User: A loop arginine, right beside an aspartate, stands out at this site on a winged helix-turn-helix domain-containing protein from Streptomyces umbrinus.

The target: MGQGRAAVLQALEDGGTTSEAARRAGVTSATVSEHVRILREAGLTASVRDRNTMLHVPTPLGLSLLTANRSGEVRRRGTESEEAVVC

The starting nanobody: QVQLQESGGGLVQAGESLRLSCAASGGTSRIKVMGWFRQAPGKEREFVASINVGSGETYAMDFVKGRFTISRDNSKNTLYLQMNSLKPEDTAVYYCAAVTFRAWVDSSDLYHYWGQGTQVTVSS

The two are predicted to dock like this:
Amino acid sequence: MGQGRAAVLQALEDGGTTSEAARRAGVTSATVSEHVRILREAGLTASVRDRNTMLHVPTPLGLSLLTANRSGEVRRRGTESEEAVVC
Amino acid sequence: QVQLQESGGGLVQAGESLRLSCAASGGTSRIKVMGWFRQAPGKEREFVASINVGSGETYAMDFVKGRFTISRDNSKNTLYLQMNSLKPEDTAVYYCAAVTFRAWVDSSDLYHYWGQGTQVTVSS
């Protein structure tokens, strides 16, 4: 999975609109729309309607991929904290 | 890991009531929606009802409206399904399920966490 597409999947871990994912991933909404299409075709996300809003959410497969990557990533944070998570 | 455990199933006569419970434990702060599904023999798992954990808003399929009520006890992290006026066609294994995103989801394919199920049998 390309780095941009992985960043968009990670930005959607708790669900979100196209614009929310764009903000979280630091890319344009057009870029998010393209990645979401590919992620959806791969079975990693689904798009669901919540009232008048289209939300992109991880499927169980997508969530498992995010969880496995998070578990395998051991950050050396005991001596540094410069890489703060930007929300 | 989130764990869901159903209870309250059993054998009842048509027209009687049952109340199902689902206790949630382990990492429950991430749960945004909980719901009930059921699966009759030889059929696909079908959505029954769900509840938004934060707002308490509910969504239920038309075939159970007026007979089934979904509710949740926030203090105990326990989901309930009150089933009234039971019919033989309600016979199924009932499953509790949960997701970590806020959306009205009626597709079993999108729910990540599942209980093992509790059998409900309604005889005539």

How do they meet?

Reply: Every structure and binding outcome here is predicted, and none is measured. Target R51 forms a salt bridge with binder E57 in CDR2. Binder CDR3, which includes positions 100 to 113, supplies the packing. Each round swaps residues in the parent, the best binder so far.

User: Does W to K at position 104, with H to L at position 112, improve complementarity?

Reply: Binder W104 grazes target D50, while H112 rests on the target's helical P60 and L63. No, predicted binding worsens. The variant has no reliable pose, so its contacts cannot explain why.

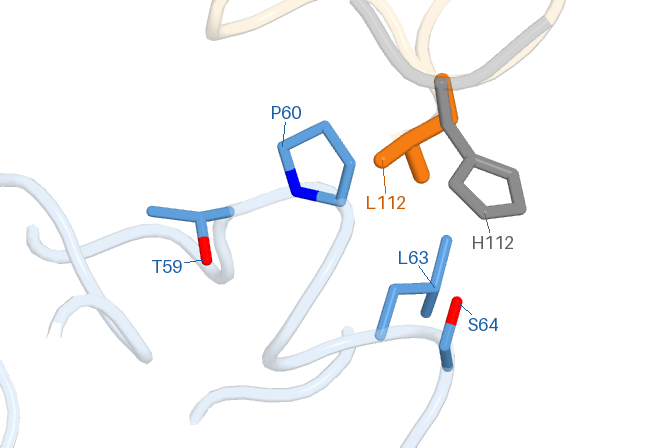
H to L at position 112 is overlaid on the parent's pose, old side chain gray, new orange, and target P60 and L63 blue. Only one of the repeated predictions is pictured each time, with dashes for its possible hydrogen bonds; the discussion ignores those that don't recur across predictions.

User: Is R to V at position 102, with L to M at position 110, an upgrade or a downgrade?

Reply: Binder R102 brushes target D50 and L55; L110 sits against target A46, on a strand. A predicted downgrade. Placement becomes uncertain, and either swap could be responsible.

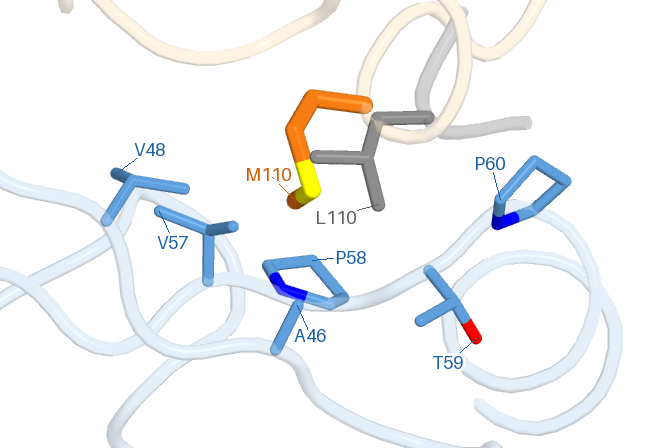
L to M at position 110 appears with target A46 and T59.

User: Comment on whether L to Y at position 110, with H to I at position 112, favours binding.

Reply: The leucine meets target A46, the histidine target P60 and L63. The pair disfavours predicted binding. No dependable pose emerges; perhaps shape matters here beyond hydrophobicity.

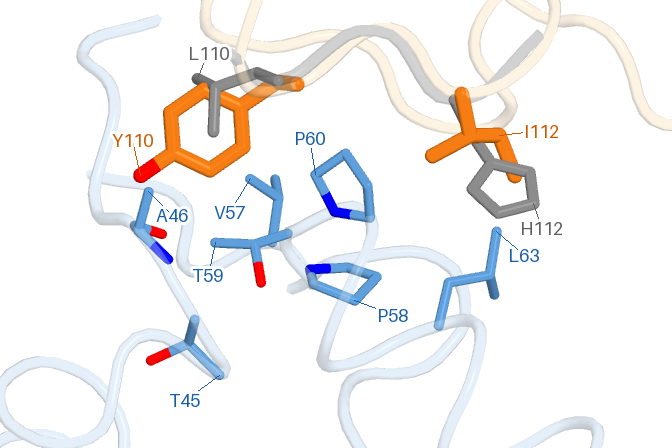
Swaps to Y110 and I112 are overlaid near target A46, P60 and L63.

User: Does T to P at position 100, with L to M at position 110, make a better or worse binder?

Reply: Binder T100 skims target E13, D14 and L63; L110 contacts target A46. A worse binder is predicted. Its pose is unresolved, though proline might constrain CDR3 awkwardly.

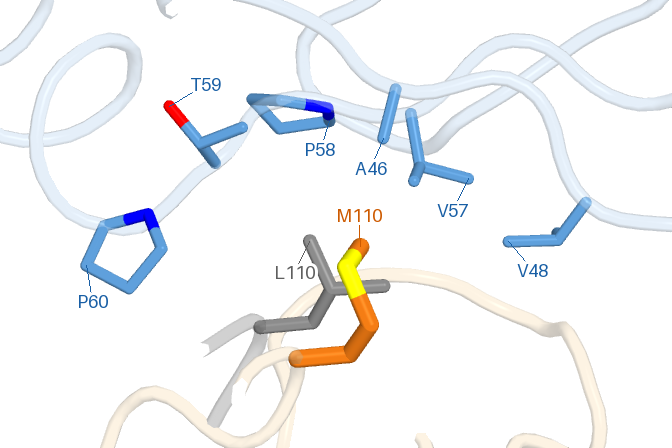
L to M at position 110 is shown beside target A46 and V48.

User: Does F to R at position 101, with H to V at position 112, improve the fit?

Reply: Binder F101 lies against target D14, V57 and P58, and H112 against target P60 and L63. No, modelled binding worsens. No clear arrangement remains, possibly because both rings are lost.

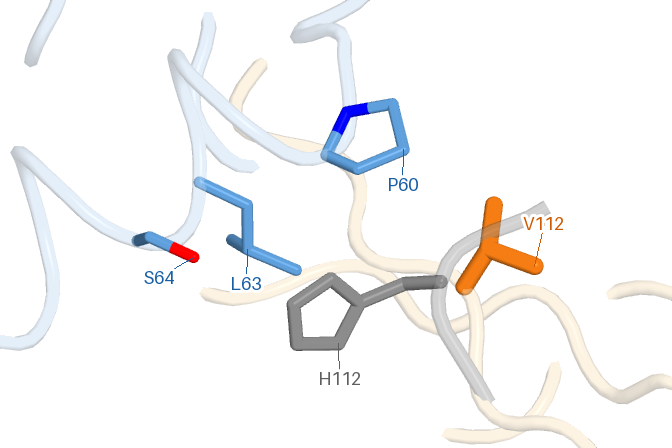
H to V at position 112 is overlaid near target P60 and L63.

User: Upgrade or downgrade: F to V at position 101 plus Y to F at position 113?

Reply: Binder F101 covers target D14, V57 and P58; Y113 just reaches target L63. A computed downgrade. Docking is uncertain; valine may be too small to replace the ring.

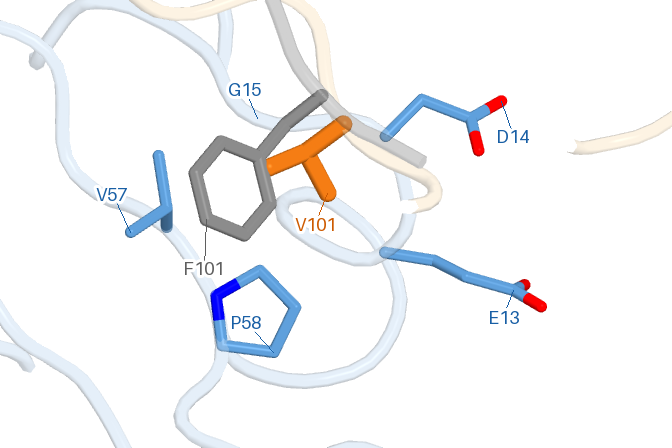
F to V at position 101 appears with target D14, V57 and P58.

User: Does T to S at position 100, with F to R at position 101, favour or disfavour binding?

Reply: Both old residues touch target D14, the threonine only lightly. The combination is predicted to disfavour binding. There is no trustworthy pose, but charged arginine plausibly suits target V57 and P58 poorly.

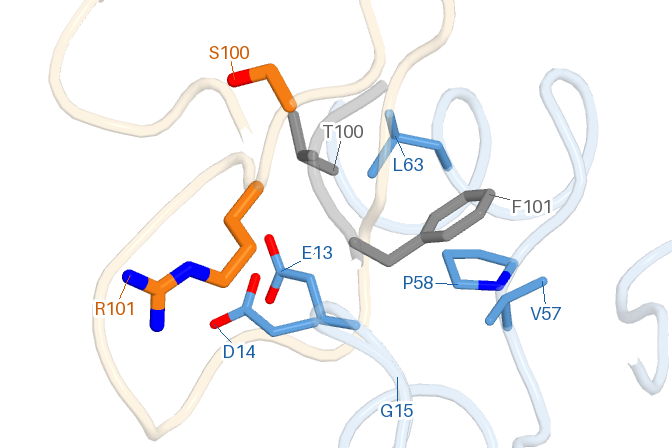
Swaps to S100 and R101 are overlaid near target D14, V57 and P58.

User: Better or worse with T to M at position 100, L to F at position 110 and Y to K at position 113?

Reply: Binder T100 and Y113 both graze target L63, while L110 meets target A46. Worse, by prediction. With three swaps and no settled pose, the cause stays open.

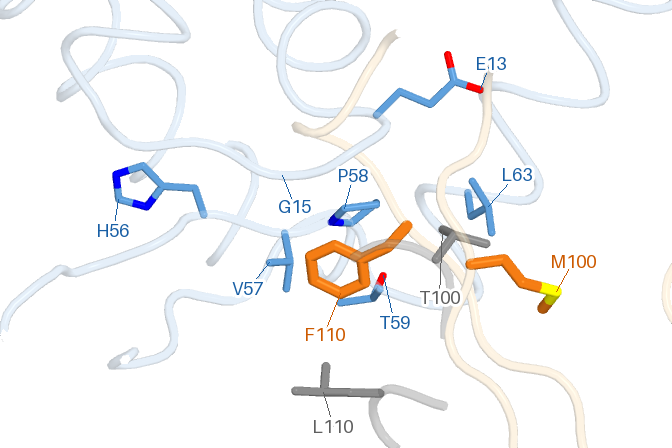
Swaps to M100 and F110 are overlaid near target E13, T59 and L63.

User: Does F to P at position 101, with A to Y at position 103, improve complementarity?

Reply: Binder F101 contacts target D14, V57 and P58; A103 brushes the target's strand residues V48 and L55. No, expected binding worsens. The geometry is unreliable; proline could distort the loop, or tyrosine crowd it.

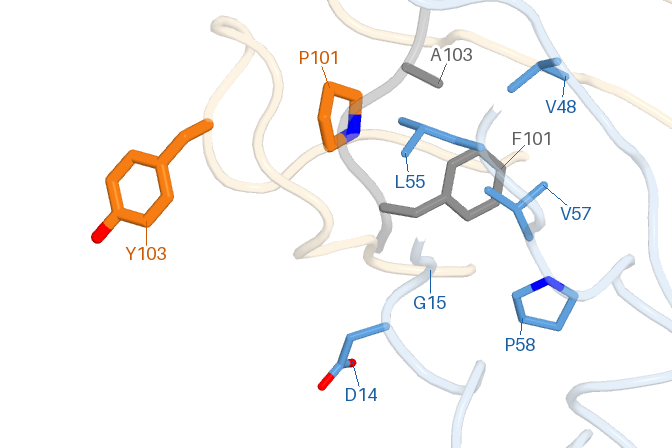
Swaps to P101 and Y103 appear with target V48, L55 and V57.

User: Take F to L at position 101, R to S at position 102 and L to Q at position 110. Upgrade or downgrade?

Reply: Binder F101 and L110 lean on the target around V57 and A46; R102 skims target D50 and L55. A modelled downgrade. No firm placement emerges, perhaps reflecting lost nonpolar surface.

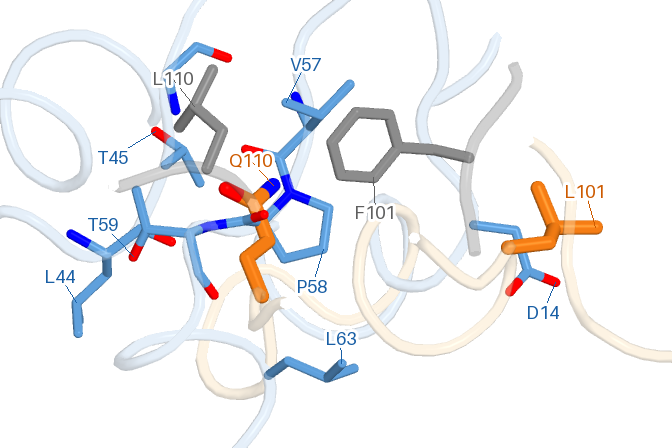
Swaps to L101 and Q110 are overlaid near target A46, V57 and P58.

User: Comment on whether E to Y at position 57, with L to W at position 110, favours binding.

Reply: The glutamate pairs with target R51, and the leucine meets target A46. These swaps disfavour computed binding. New contacts are uncertain, but tyrosine cannot keep the salt bridge and tryptophan may be oversized.

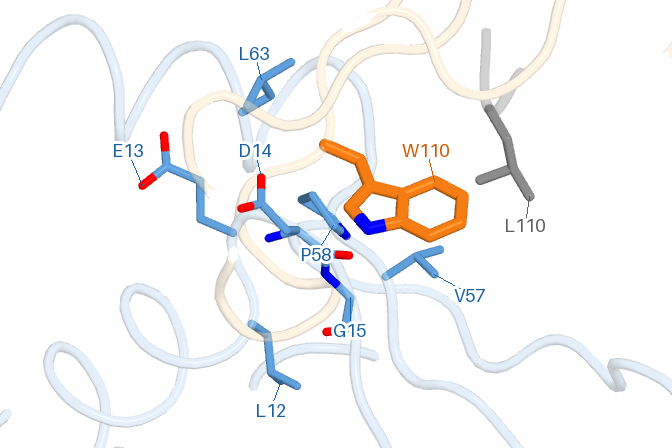
L to W at position 110 is overlaid with target V57, P58 and L63.

User: Assess whether A to S at position 103, with H to I at position 112, makes a better or worse binder.

Reply: Binder A103 grazes target V48 and L55; H112 covers target P60 and L63. A worse binder is expected. Its pose is unclear; branched isoleucine may substitute poorly for a flat ring.

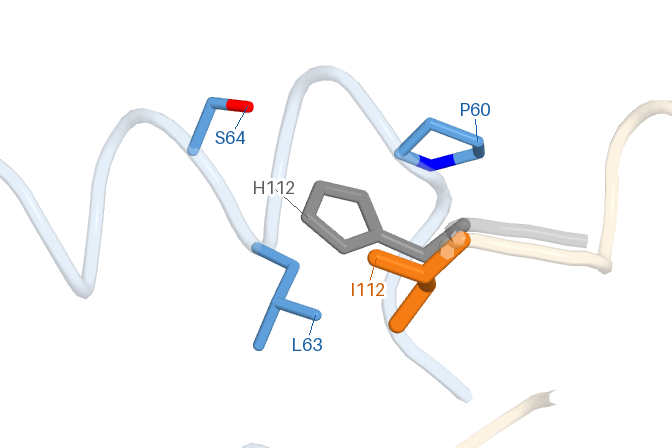
H to I at position 112 is overlaid beside target P60 and L63.

User: Do F to Y at position 101, D to T at position 109 and L to R at position 110 improve the fit?

Reply: Binder F101 rests on target D14, V57 and P58, D109 brushes target P60, and L110 meets target A46. No, predicted binding worsens. The ring survives, yet no convincing pose does; its added hydroxyl or either other swap could be responsible.

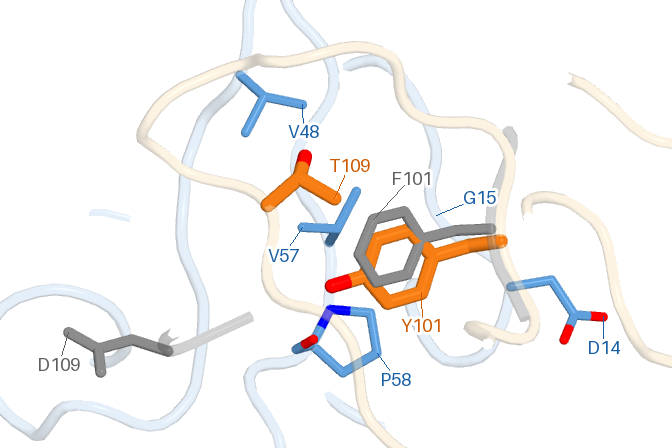
Swaps to Y101 and T109 are overlaid near target D14, V57 and P58.

User: Is H to I at position 112, with Y to R at position 113, an upgrade or a downgrade?

Reply: The histidine sits on target P60 and L63, and the tyrosine skims the latter. A predicted downgrade. Placement is doubtful, as in every variant with an aliphatic residue at 112, though each carries another swap.

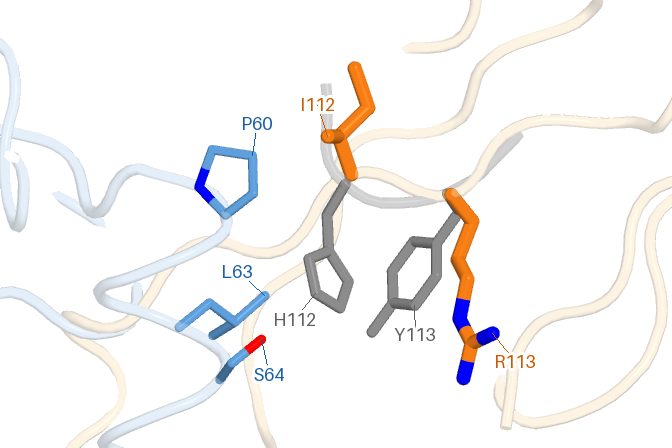
Swaps to I112 and R113 are overlaid near target P60, L63 and S64.

User: Does R to S at position 102, with S to D at position 108, favour or disfavour binding?

Reply: Binder R102 lightly touches target D50 and L55; S108 has no steady partner. It does neither: predicted binding is about the same, so the starting design remains the parent. Binder S102 keeps those light contacts, and D108 finds no lasting one. Elsewhere, binder R30 in CDR1 gains a salt bridge to target D14, and binder A103 settles against target D50, without evident benefit. The arginine at 102 seems dispensable.

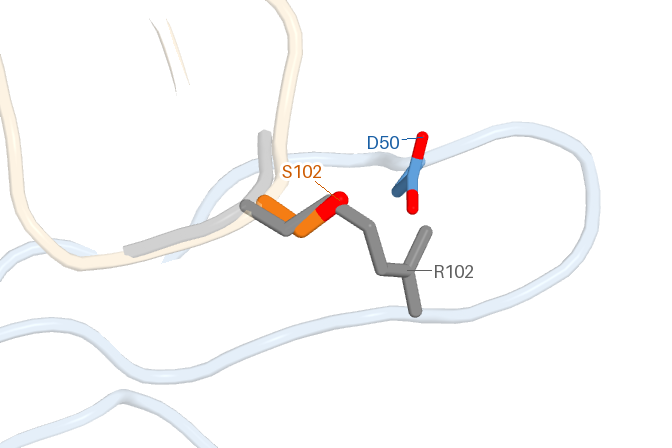
R to S at position 102 appears with target D50.

User: Better or worse with F to L at position 101 and A to V at position 103?

Reply: The phenylalanine covers target D14, V57 and P58; the alanine just reaches target V48 and L55. Modelled binding is worse. The pose is unresolved although both replacements are nonpolar, suggesting that shape or size matters.

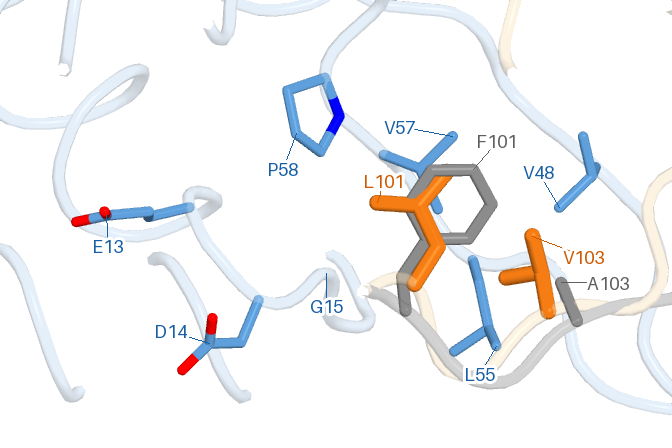
Swaps to L101 and V103 are overlaid near target V48, L55 and V57.

User: Does R to D at position 102, with H to Y at position 112, improve complementarity?

Reply: Binder R102 brushes target D50 and L55, while H112 lies on target P60 and L63. Yes, predicted binding improves greatly, and this becomes the parent.

Binder Y112 keeps the histidine's packing, extends it to target P58 and hydrogen-bonds to that proline's backbone. Binder D102 only grazes target D14, D50 and L55, while binder R30 gains the salt bridge to target D14. That bridge also appears in the serine variant at 102 that merely matches its parent, so tyrosine's longer reach and hydroxyl are the likelier explanation, although neither swap is tested alone.

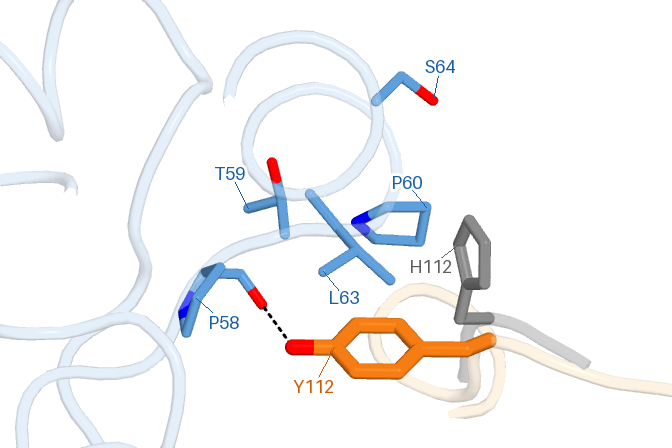
H to Y at position 112 appears with target P58, P60 and L63.

User: Upgrade or downgrade: E to R at position 57, D to T at position 102 and L to F at position 110?

Reply: In this parent, E57 pairs with target R51, D102 skims target D14, D50 and L55, and L110 rests against target A46 and T59. A large predicted downgrade, so the parent stays. No reliable pose shows why. Every variant replacing L110 fares worse, which casts suspicion on the phenylalanine without isolating it.

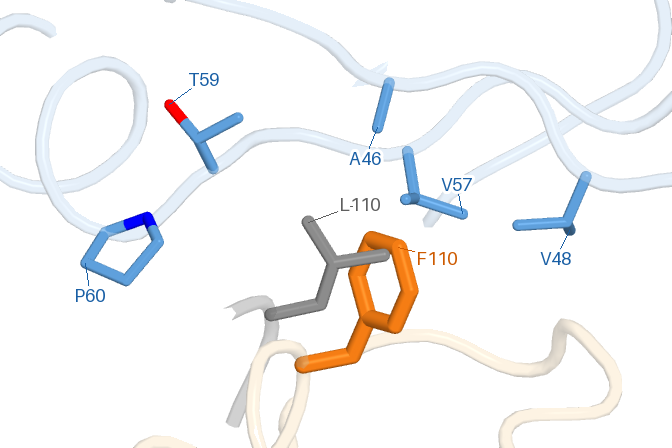
L to F at position 110 appears with target A46 and T59.

User: Comment on whether E to R at position 57, W to L at position 104 and D to E at position 106 favour binding.

Reply: Binder E57 bridges to target R51, W104 brushes target D50 and R51, and D106 has no steady contact. Together the swaps favour predicted binding, and all three are carried forward.

Binder R57 forms a salt bridge with target D50 and lies against target R51 despite their like charges. Binder L104 grazes target D50, and E106 has no regular partner. Binder A103 and V105 gain packing against target D50 and V48, respectively. The new charge pairing may help, or the smaller leucine may let CDR3 settle closer. Since arginine at 57 also appears in the preceding, much poorer variant, its company evidently matters.

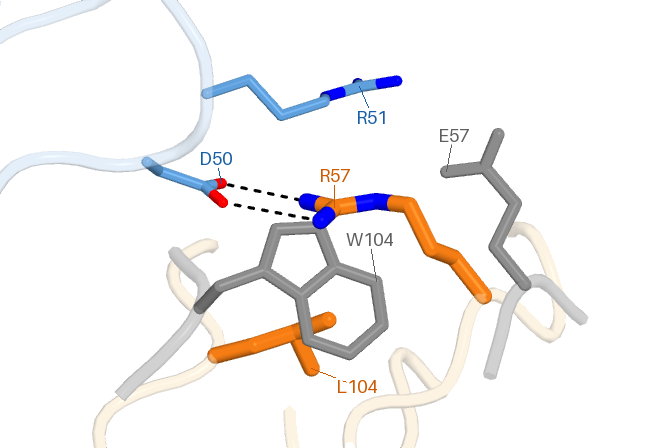
Swaps to R57 and L104 appear with target D50 and R51.

User: Which design comes out best overall?

Reply: That latest variant, which is predicted to bind far better than the start and has a confidently modelled interface. It carries the swaps to R57, D102, L104, E106 and Y112.

Its sequence: QVQLQESGGGLVQAGESLRLSCAASGGTSRIKVMGWFRQAPGKEREFVASINVGSGRTYAMDFVKGRFTISRDNSKNTLYLQMNSLKPEDTAVYYCAAVTFDALVESSDLYYYWGQGTQVTVSS

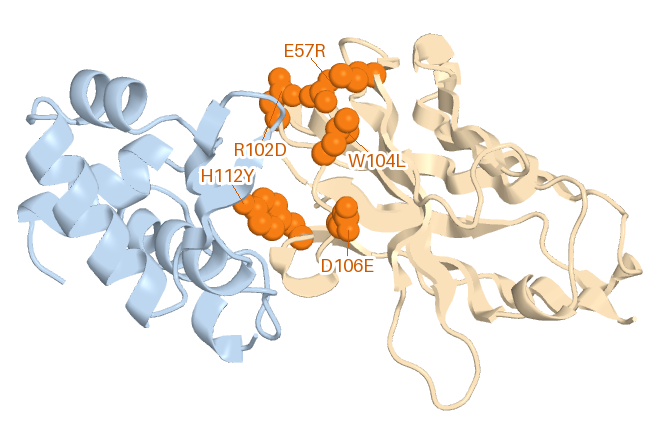
The whole final complex shows the target in pale blue and the binder in pale orange, with side chains that differ from the start as orange spheres.

User: What does this target want from a binder?

Reply: The predictions favour closely fitted CDR3 packing: tyrosine at 112 against target P58, P60 and L63, with a hydrogen bond to the P58 backbone; phenylalanine at 101 on target V57; and leucine at 110 on target A46 and T59. Small nonpolar residues, alanine at 103 and valine at 105, meet target D50 and V48.

They also favour arginines facing the target's acidic residues, with binder R30 bridging to target E13 and D14, and binder R57 to target D50. Some like-charge proximity appears tolerated, as binder R57 sits near target R51 and binder D102 near target D50.

They argue against replacing binder F101 or L110, even conservatively, against aliphatic residues at 112, and more tentatively against enlarging 103. Because swaps always come in combination, each of these preferences remains an inference.